User: My target is a DUF1934 domain-containing protein, and my binder is a nanobody.

Target sequence: MSFVSNASEVKKPIEVKIVTDIRDGHRKETTSVNAKGMYYEKGSKIYLTYTERQEEIGDIRTMVKISEDEVSINRTGAVQMKQSFRKKVQIEGTYISPYGRMDLLTFAHNIEYKQMTQKGRLFLTYDLEVQGQPTGKYALTITFKEEKK

Starting nanobody: EVQLVESGGGVVQPGGSLRLSCAASGFSIRNYEMYWYRQAAGIERELIASILPFFGRLYVDSVKGRFTISRDNSENTMYLQMNSLRAEDTGLYYCTAAAFYDDDSRSGGVKPYWGQGTLVTVSS

In silico complex, binder last:
Amino acid sequence: MSFVSNASEVKKPIEVKIVTDIRDGHRKETTSVNAKGMYYEKGSKIYLTYTERQEEIGDIRTMVKISEDEVSINRTGAVQMKQSFRKKVQIEGTYISPYGRMDLLTFAHNIEYKQMTQKGRLFLTYDLEVQGQPTGKYALTITFKEEKK
Amino acid sequence: EVQLVESGGGVVQPGGSLRLSCAASGFSIRNYEMYWYRQAAGIERELIASILPFFGRLYVDSVKGRFTISRDNSENTMYLQMNSLRAEDTGLYYCTAAAFYDDDSRSGGVKPYWGQGTLVTVSS
């Protein structure tokens, strides 16, 4: 094996689009956000970071870590949240609000990641419980492309 | 200035319905944790429903299936649809919004924004 990685040292600026579909019974909500961020590799893992600026509540910084069998999404700043996804595995996470800590329970159905030369796409489908209560079916799509210049 | 104004309370018979509104000004509700609380006489204020930025809706067991929380970002208003009302639903209903904002470690963040409440009375 002659593979050599220096992933922790080089960060590439990216444009990120985040689309979340939530279905809860007959209710459907879709959100779409564009953000700027960074791509880097460290060890065998891929990291996407991006910042969403919110006028009144401050920034939300997100780190998406992509491994062979697991994806984690951590948010800090105006919102504090940790979620992990492994196909067909129930995983605990956390959400911290001014009213206290809420326990998350995530069950991923699909985790798909595809990367091409200067762009990539992560697609997750999952069920989520918050404080033991089912909150719907989720589809999260994160696409990114390298910024030029 | 940040304001939350509840409306839609009133007197209703058991089994009836009411729709509460929480109109917000001075901020966009899209990115806030939004909550409905109620307070019956002689009882501590209790959380009954919430909308969180990255999740669906949450309800306490006593209202699940009967109440529906929602929001309309274009009108900057949150709603609580209350169906199949019962006498124990009587109380003062408040909406609130909260987010972390901390430029001062002594304060620990932004205090929740509260409305003045709207009264719901369920009686035969």
């Amino acid at each position: 094996m002659s593979f050599v990685s220096n992933a922790s040292e080089v960060k590439k600026p990216i444009e990120v689009k985040i689309v979340t579909d939530i279905r809860d019974g007959h209710r459907k909500e879709t959100t779409s956000v564009n953000a700027k961020g960074m791509y880097y590799e460290k060890g065998s893992k891929i990291y996407l970071t991006y910042t969403e600026r919110q006028e009144e509540i401050g920034d939300i910084r997100t780190m998406v870590k992509i491994s062979e069998d697991e994806v984690s999404i951590n948010r800090t700043g105006a919102v504090q949240m940790k979620q992990s996804f492994r196909k067909k595995v129930q995983i605990e996470g956390t959400y911290i609000s001014p009213y206290g800590r809420m326990d998350l329970l995530t069950f991923a159905h699909n985790i798909e990641y595809k990367q091409m030369t200067q762009k990539g796409r992560l697609f997750l489908t999952y069920d989520l419980e918050v404080q033991g209560q089912p909150t719907g079916k989720y589809a999260l799509t994160i696409t990114f492309k390298e910024e030029k210049k | 200035e940040v304001q939350l104004v509840e409306s839609g309370g009133g007197v209703v018979q058991p089994g009836g319905s009411l729709r509460l509104s929480c109109a917000a000004s001075g901020f966009s509700i899209r990115n806030y944790e939004m909550y409905w609380y109620r307070q019956a006489a002689g009882i501590e204020r209790e959380l009954i429903a919430s909308i969180l930025p990255f999740f669906g809706r949450l309800y306490v067991d006593s209202v699940k299936g009967r109440f529906t929380i929602s929001r309309d970002n274009s009108e900057n208003t949150m709603y609580l649809q209350m169906n199949s009302l019962r006498a124990e639903d009587t109380g003062l209903y408040y909406c609130t919004a909260a987010a972390f904002y901390d430029d001062d470690s002594r304060s620990g963040g932004v205090k929740p924004y509260w409305g003045q409440g709207t009264l719901v009375t369920v009686s035969s």

How does the starting design sit on the target?

Model: All three binding loops take part. In CDR1, Phe27 and Tyr32 lie against target Glu56, while Glu33 hydrogen-bonds to target Tyr95 and Ser97. In CDR2, Phe54 and Phe55 cover a largely hydrophobic patch that includes target Met81, Leu128 and Val130. CDR3 rests on the target loop carrying Pro98 and Tyr99.

Numbering runs sequentially along each chain, without an antibody scheme. The structures are computed rather than measured, so every effect on binding is a prediction too.

User: Does binding survive A98Y intact?

Model: Yes, it is predicted to stay about the same. Binder Ala98 touches target Pro98 and Tyr99, whereas the tyrosine keeps only Pro98. Elsewhere, binder Tyr37 reaches target Tyr99 and binder Phe100 reaches target Ala78 and Val79, but binder Tyr32 leaves target Glu56. The larger ring seems to redistribute contacts without a net benefit, and the start remains the running best.

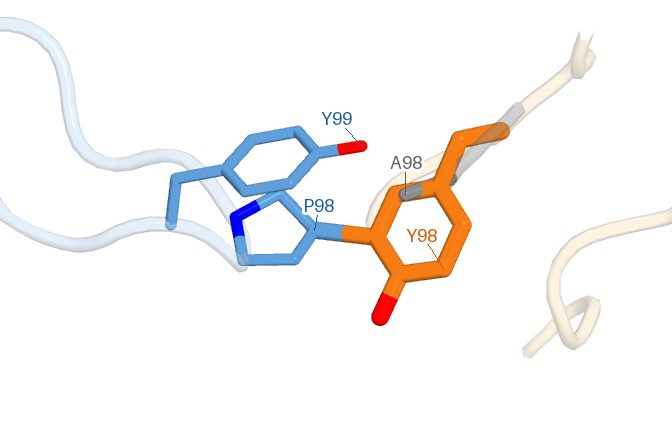
A98Y beside target Pro98 and Tyr99, with the old side chain gray, the new one orange and target residues blue. These views use one predicted model apiece and draw its polar contacts as dashes; the text counts only contacts that most of the models share.

User: Is binding impaired by L58G with F100L?

Model: Yes, predicted binding is impaired. Binder Leu58 ordinarily lies against target Val130 and Gln133, and binder Phe100 against target Pro98. The candidate cannot be placed reliably, so its new contacts are unknown. Losing hydrophobic surface in two loops is a plausible cause, though neither edit can be blamed alone.

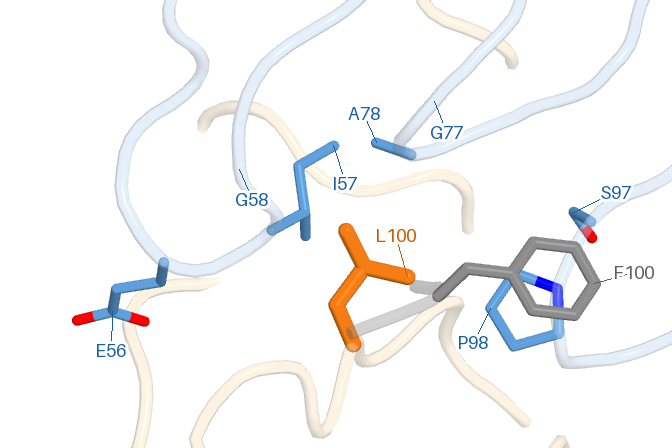
F100L among target residues including Ile57, Ala78 and Pro98.

User: Is the candidate with G26H and L58V better, worse or the same as the running best?

Model: Worse, by prediction. Binder Gly26 only grazes target Glu56, and valine at 58 has less reach than leucine toward target Val130 and Gln133. Again no dependable binding arrangement emerges. Both candidates that replace Leu58 fare worse, which hints that it matters, but each carries a second edit.

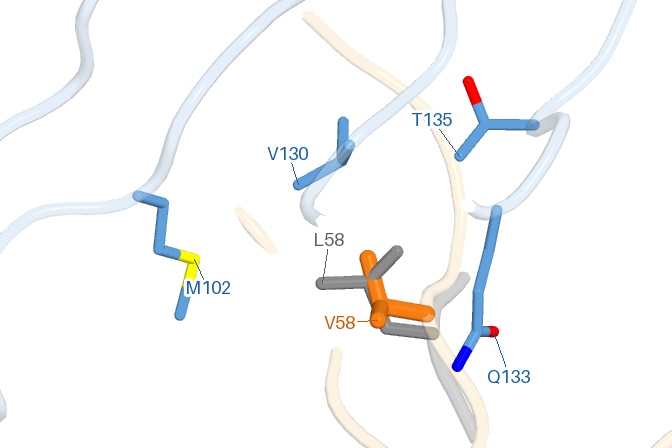
L58V near target Met102, Val130, Gln133 and Thr135.

User: Would P112D disrupt binding to the target?

Model: No, it greatly enhances predicted binding. Binder Pro112 simply rests against target Tyr99; aspartate keeps that contact and adds a hydrogen bond, a natural role for a carboxylate near a tyrosine hydroxyl. Binder Tyr101 and Asp102 also engage target Ile57, the latter backbone to backbone, and binder Tyr35 bonds to target Ser97, although Tyr32 loses target Glu56. The edit may help seat CDR3 as a whole. This becomes the running best.

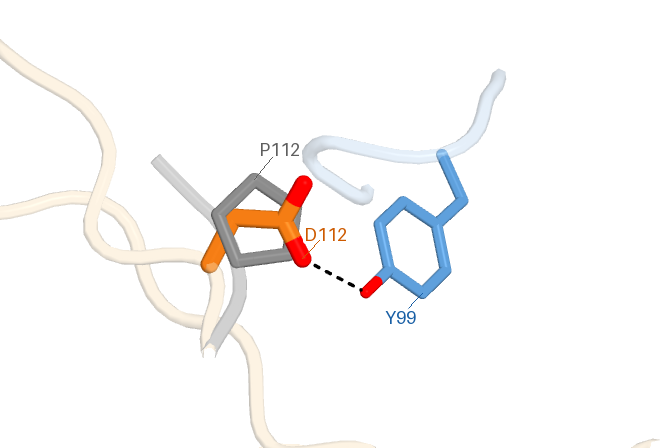
P112D beside target Tyr99.

User: If the running best acquires S28N, which direction would binding move?

Model: Probably nowhere; the prediction stays flat. Binder residue 28 hydrogen-bonds to target Glu56 through its backbone, which serine and asparagine supply equally. Ser28 stays.

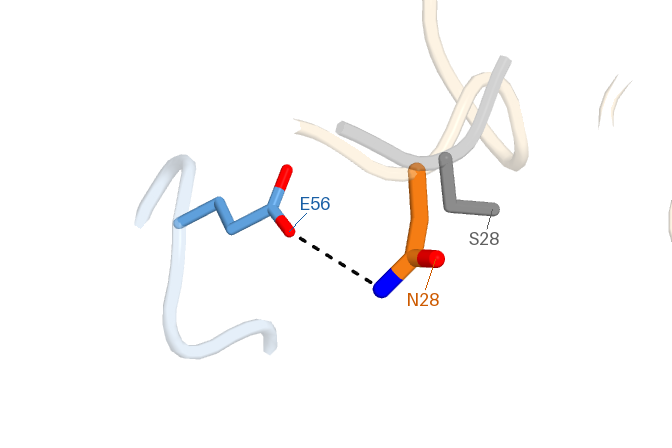
S28N beside target Glu56.

User: Is S28Y something I'd regret ordering, binding-wise?

Model: Not really; expected binding is about unchanged. The backbone bond to target Glu56 persists, and the ring leans on target Glu55. Binder Asn31 and Asp102 gain contacts, while binder Tyr101 loses target Ile57. Position 28 appears tolerant of quite different side chains, and the edit is not carried forward.

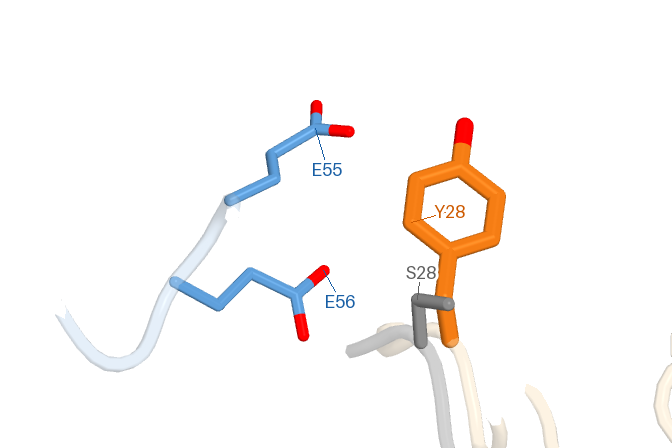
S28Y beside target Glu55 and Glu56.

User: Does binding survive L52W and R57P together?

Model: Yes, and it is predicted to improve. Tryptophan at 52 keeps leucine's contact with target Met102 and adds target Tyr95. Binder Arg57 forms a salt bridge with target Glu29 but also sits near the positive target Arg27. Proline gives up both the bridge and the repulsion while still touching Arg27. Broader packing, charge relief or a stiffer loop could each contribute, and the pair joins the running best.

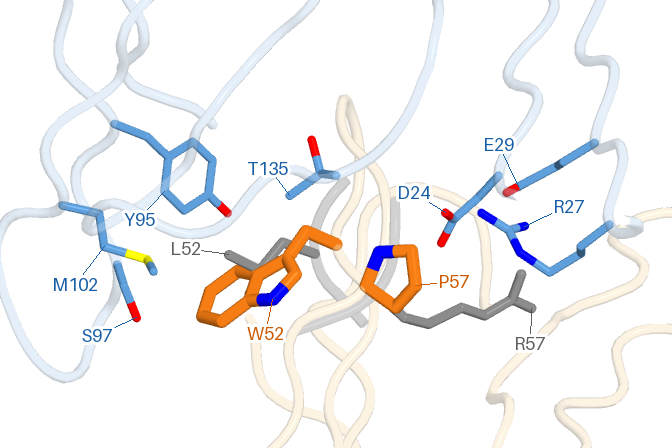
R57P and L52W with target residues including Arg27, Glu29, Tyr95 and Met102.

User: Is binding impaired by P57I with G108T?

Model: Yes, severely in the prediction. Isoleucine touches target Arg27 just as proline does, and binder residue 108 has no lasting target contact as either glycine or threonine. Other contacts shift, but they do not explain so large a drop. Proline and glycine both have unusual backbone preferences, so either replacement might disturb a loop's shape. Neither is kept.

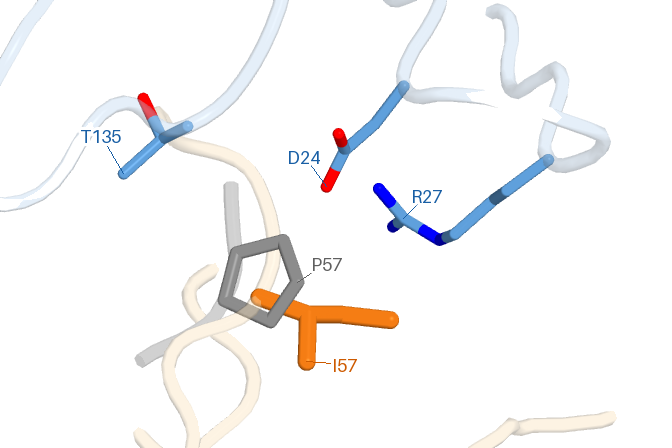
P57I near target Asp24, Arg27 and Thr135.

User: Is the Y32R candidate better, worse or the same for binding?

Model: Worse, as modelled. Binder Tyr32 lies against target Ile57, and arginine trades that for a salt bridge with target Glu56. Neighbouring binder Asn31 also loses its hold on target Gln54 and Ile60. The new charge pair apparently fails to repay the lost packing, so Tyr32 stays.

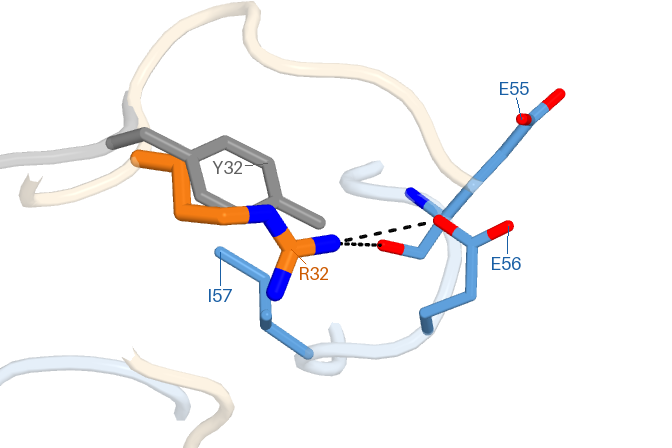
Y32R beside target Glu55, Glu56 and Ile57.

User: Would F100Y disrupt binding?

Model: No, predicted binding looks undisturbed. Either ring covers target Ile96, Ser97 and Pro98. Tyrosine adds a hydrogen bond to the Ser97 backbone, and binder Asp102 gains a salt bridge with target Arg61. The cost of taking polar groups out of water may offset these gains. Phe100 is retained.

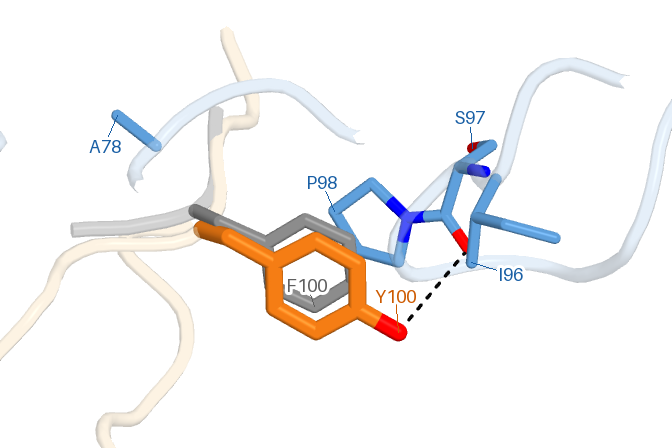
F100Y with target Ala78, Ile96, Ser97 and Pro98.

User: Supposing the running best acquires F54G, which way would binding move?

Model: Sharply downward, the prediction says. Binder Phe54 nestles against target Arg75, Val79 and Met81, where a ring suits the nonpolar side chains and arginine's long stem. Glycine leaves that surface and only brushes target Ile22 and Tyr138. Lost packing is the likely cause, and the edit is dropped.

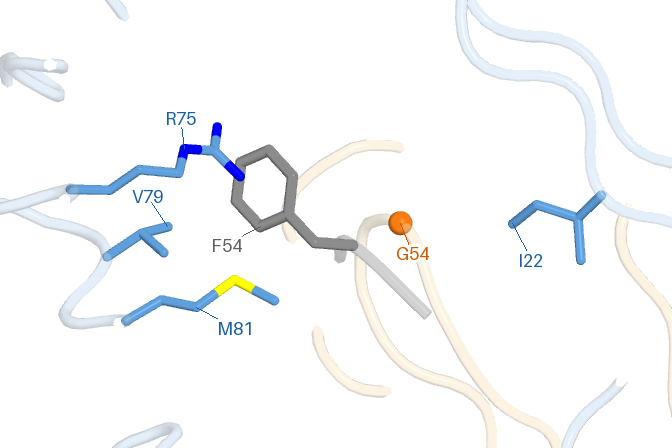
F54G with target Ile22, Arg75, Val79 and Met81.

User: Would I regret ordering M34L?

Model: No, it improves computed binding. Neither methionine nor leucine at binder position 34 makes sustained contact with the target, but binder Pro53 now meets target Val79. This position usually points into a nanobody's core, so leucine may act indirectly by adjusting how the loops sit. It enters the running best.

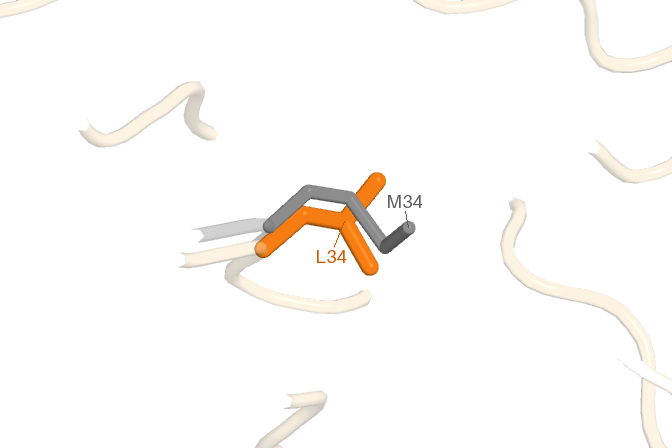
M34L in the binder, with no target residue near enough to be drawn.

User: Does binding survive W52L with F55I intact?

Model: Yes, and the prediction improves. Position 52 returns to leucine, which here touches both target Tyr95 and Met102, as tryptophan does. Isoleucine at 55 keeps phenylalanine's contacts with target Tyr95, Leu128 and Val130, loses Tyr138, and gains Met81 and Thr135. A branched side chain may fit these strands better, though the edits' effects are not separated. Both are carried forward, so Trp52 is evidently dispensable in this setting.

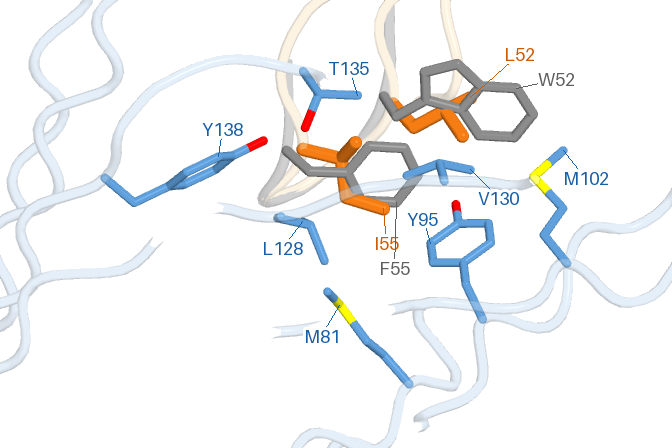
F55I and W52L with target residues including Met81, Tyr95, Met102 and Val130.

User: Is binding impaired by F54W with F100V?

Model: Yes, it is expected to weaken. Tryptophan at 54 keeps target Arg75 and Met81 and reaches Ile18, Thr20 and Val33, but loses Val79. Valine at 100 retains target Ala78 and Pro98 while giving up phenylalanine's contacts with Gln80, Ile96 and Ser97. Excess bulk at 54, too little at 100, or both could be responsible. Both phenylalanines stay.

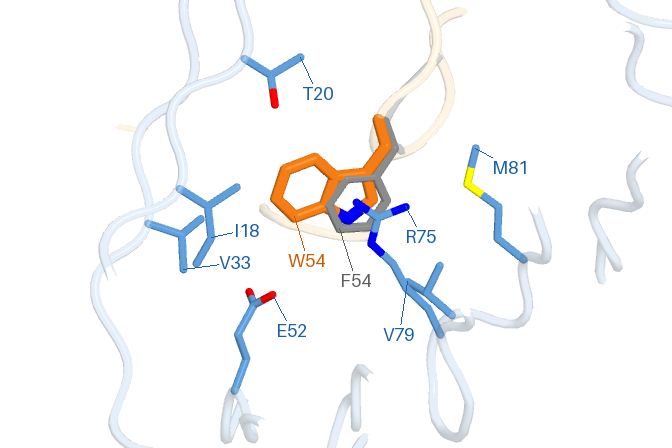
F54W with target residues including Ile18, Thr20, Val33, Arg75 and Met81.

User: Is the F54D candidate better, worse or the same as the running best?

Model: Far worse in predicted binding. Aspartate might seem a partner for target Arg75, but binder Phe54 also covers the nonpolar target Val79 and Met81. The candidate has no trustworthy placement, so its contacts cannot be read. Together with the glycine result, this suggests the site needs hydrophobic bulk.

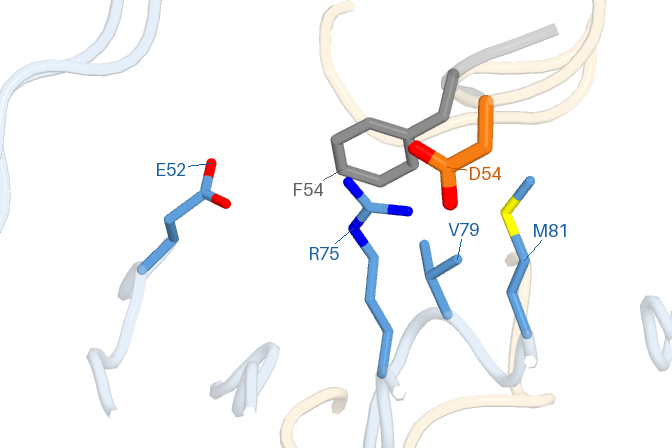
F54D laid onto the earlier design's pose, near target Glu52, Arg75, Val79 and Met81.

User: Would F100Y disrupt binding in the present running best?

Model: No, modelled binding again looks undisturbed. Both rings contact target Ala78, Gln80 and Ile96 through Pro98, and tyrosine once more bonds to the Ser97 backbone. The shared ring seems to do the work, and Phe100 remains.

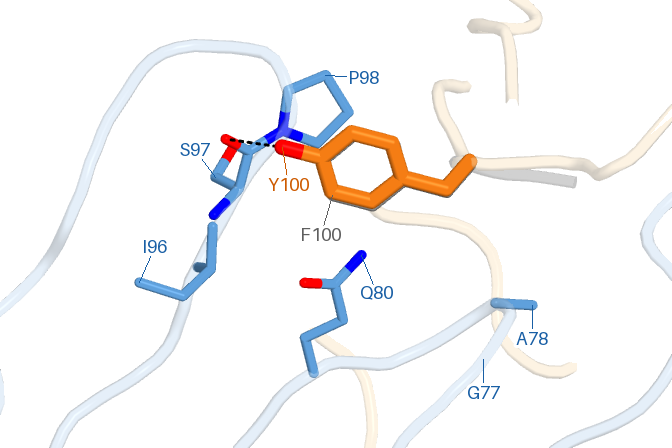
F100Y with target residues including Ala78, Gln80, Ser97 and Pro98.

User: If the running best acquires E33M, where would binding go?

Model: Most likely downward, by prediction. Binder Glu33 hydrogen-bonds to target Tyr95 and Ser97. Methionine still touches both and adds Pro98, but makes neither bond. Binder Ile55 also loses target Met81 and Thr135. The two target hydroxyls appear to favor a good hydrogen-bond acceptor over packing alone, so Glu33 stays.

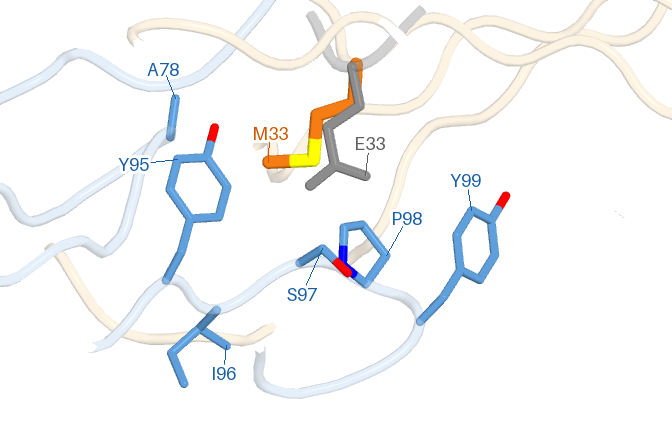
E33M with target residues including Tyr95, Ser97 and Pro98.

User: Which design is best overall, and what does this target want from a binder?

Model: The top-ranked design carries M34L, F55I, R57P and P112D, and its predicted binding is far better than the start's, with a confidently modelled interface.

Final nanobody: EVQLVESGGGVVQPGGSLRLSCAASGFSIRNYELYWYRQAAGIERELIASILPFIGPLYVDSVKGRFTISRDNSENTMYLQMNSLRAEDTGLYYCTAAAFYDDDSRSGGVKDYWGQGTLVTVSS

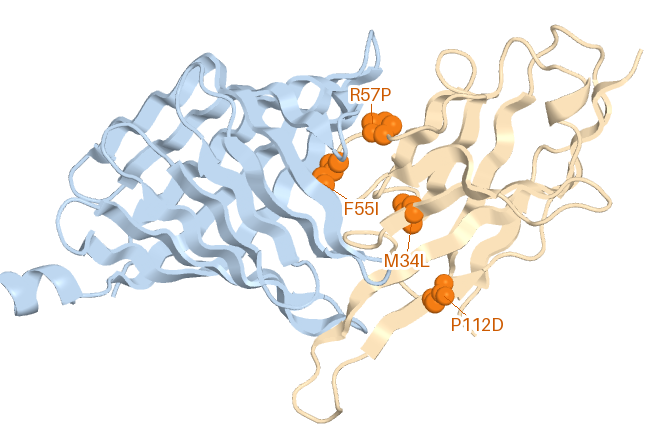
The whole final complex, with the target pale blue, the binder pale orange and side chains that differ from the start as orange spheres.

The predictions favor a hydrophobic CDR2, with Phe54 against target Arg75, Val79 and Met81, and Leu52, Ile55 and Leu58 across the strands bearing target Tyr95, Met102 and Val130. They favor carboxylates facing target hydroxyls: binder Glu33 for Tyr95 and Ser97, and binder Asp112 for Tyr99. Aromatic rings suit binder position 32, beside target Ile57, and position 100, where phenylalanine and tyrosine serve alike. Binder Leu34 seems to help indirectly, while position 28 tolerates change. The evidence for binder positions 52, 55, 57 and 58 comes only from paired edits.

The predictions argue against a tiny or acidic residue at 54, methionine at 33 and arginine at 32, and more tentatively against shortening Leu58 or replacing Pro57 and Gly108 together. An added contact alone does not promise better predicted binding, especially when it displaces one that already suits the target.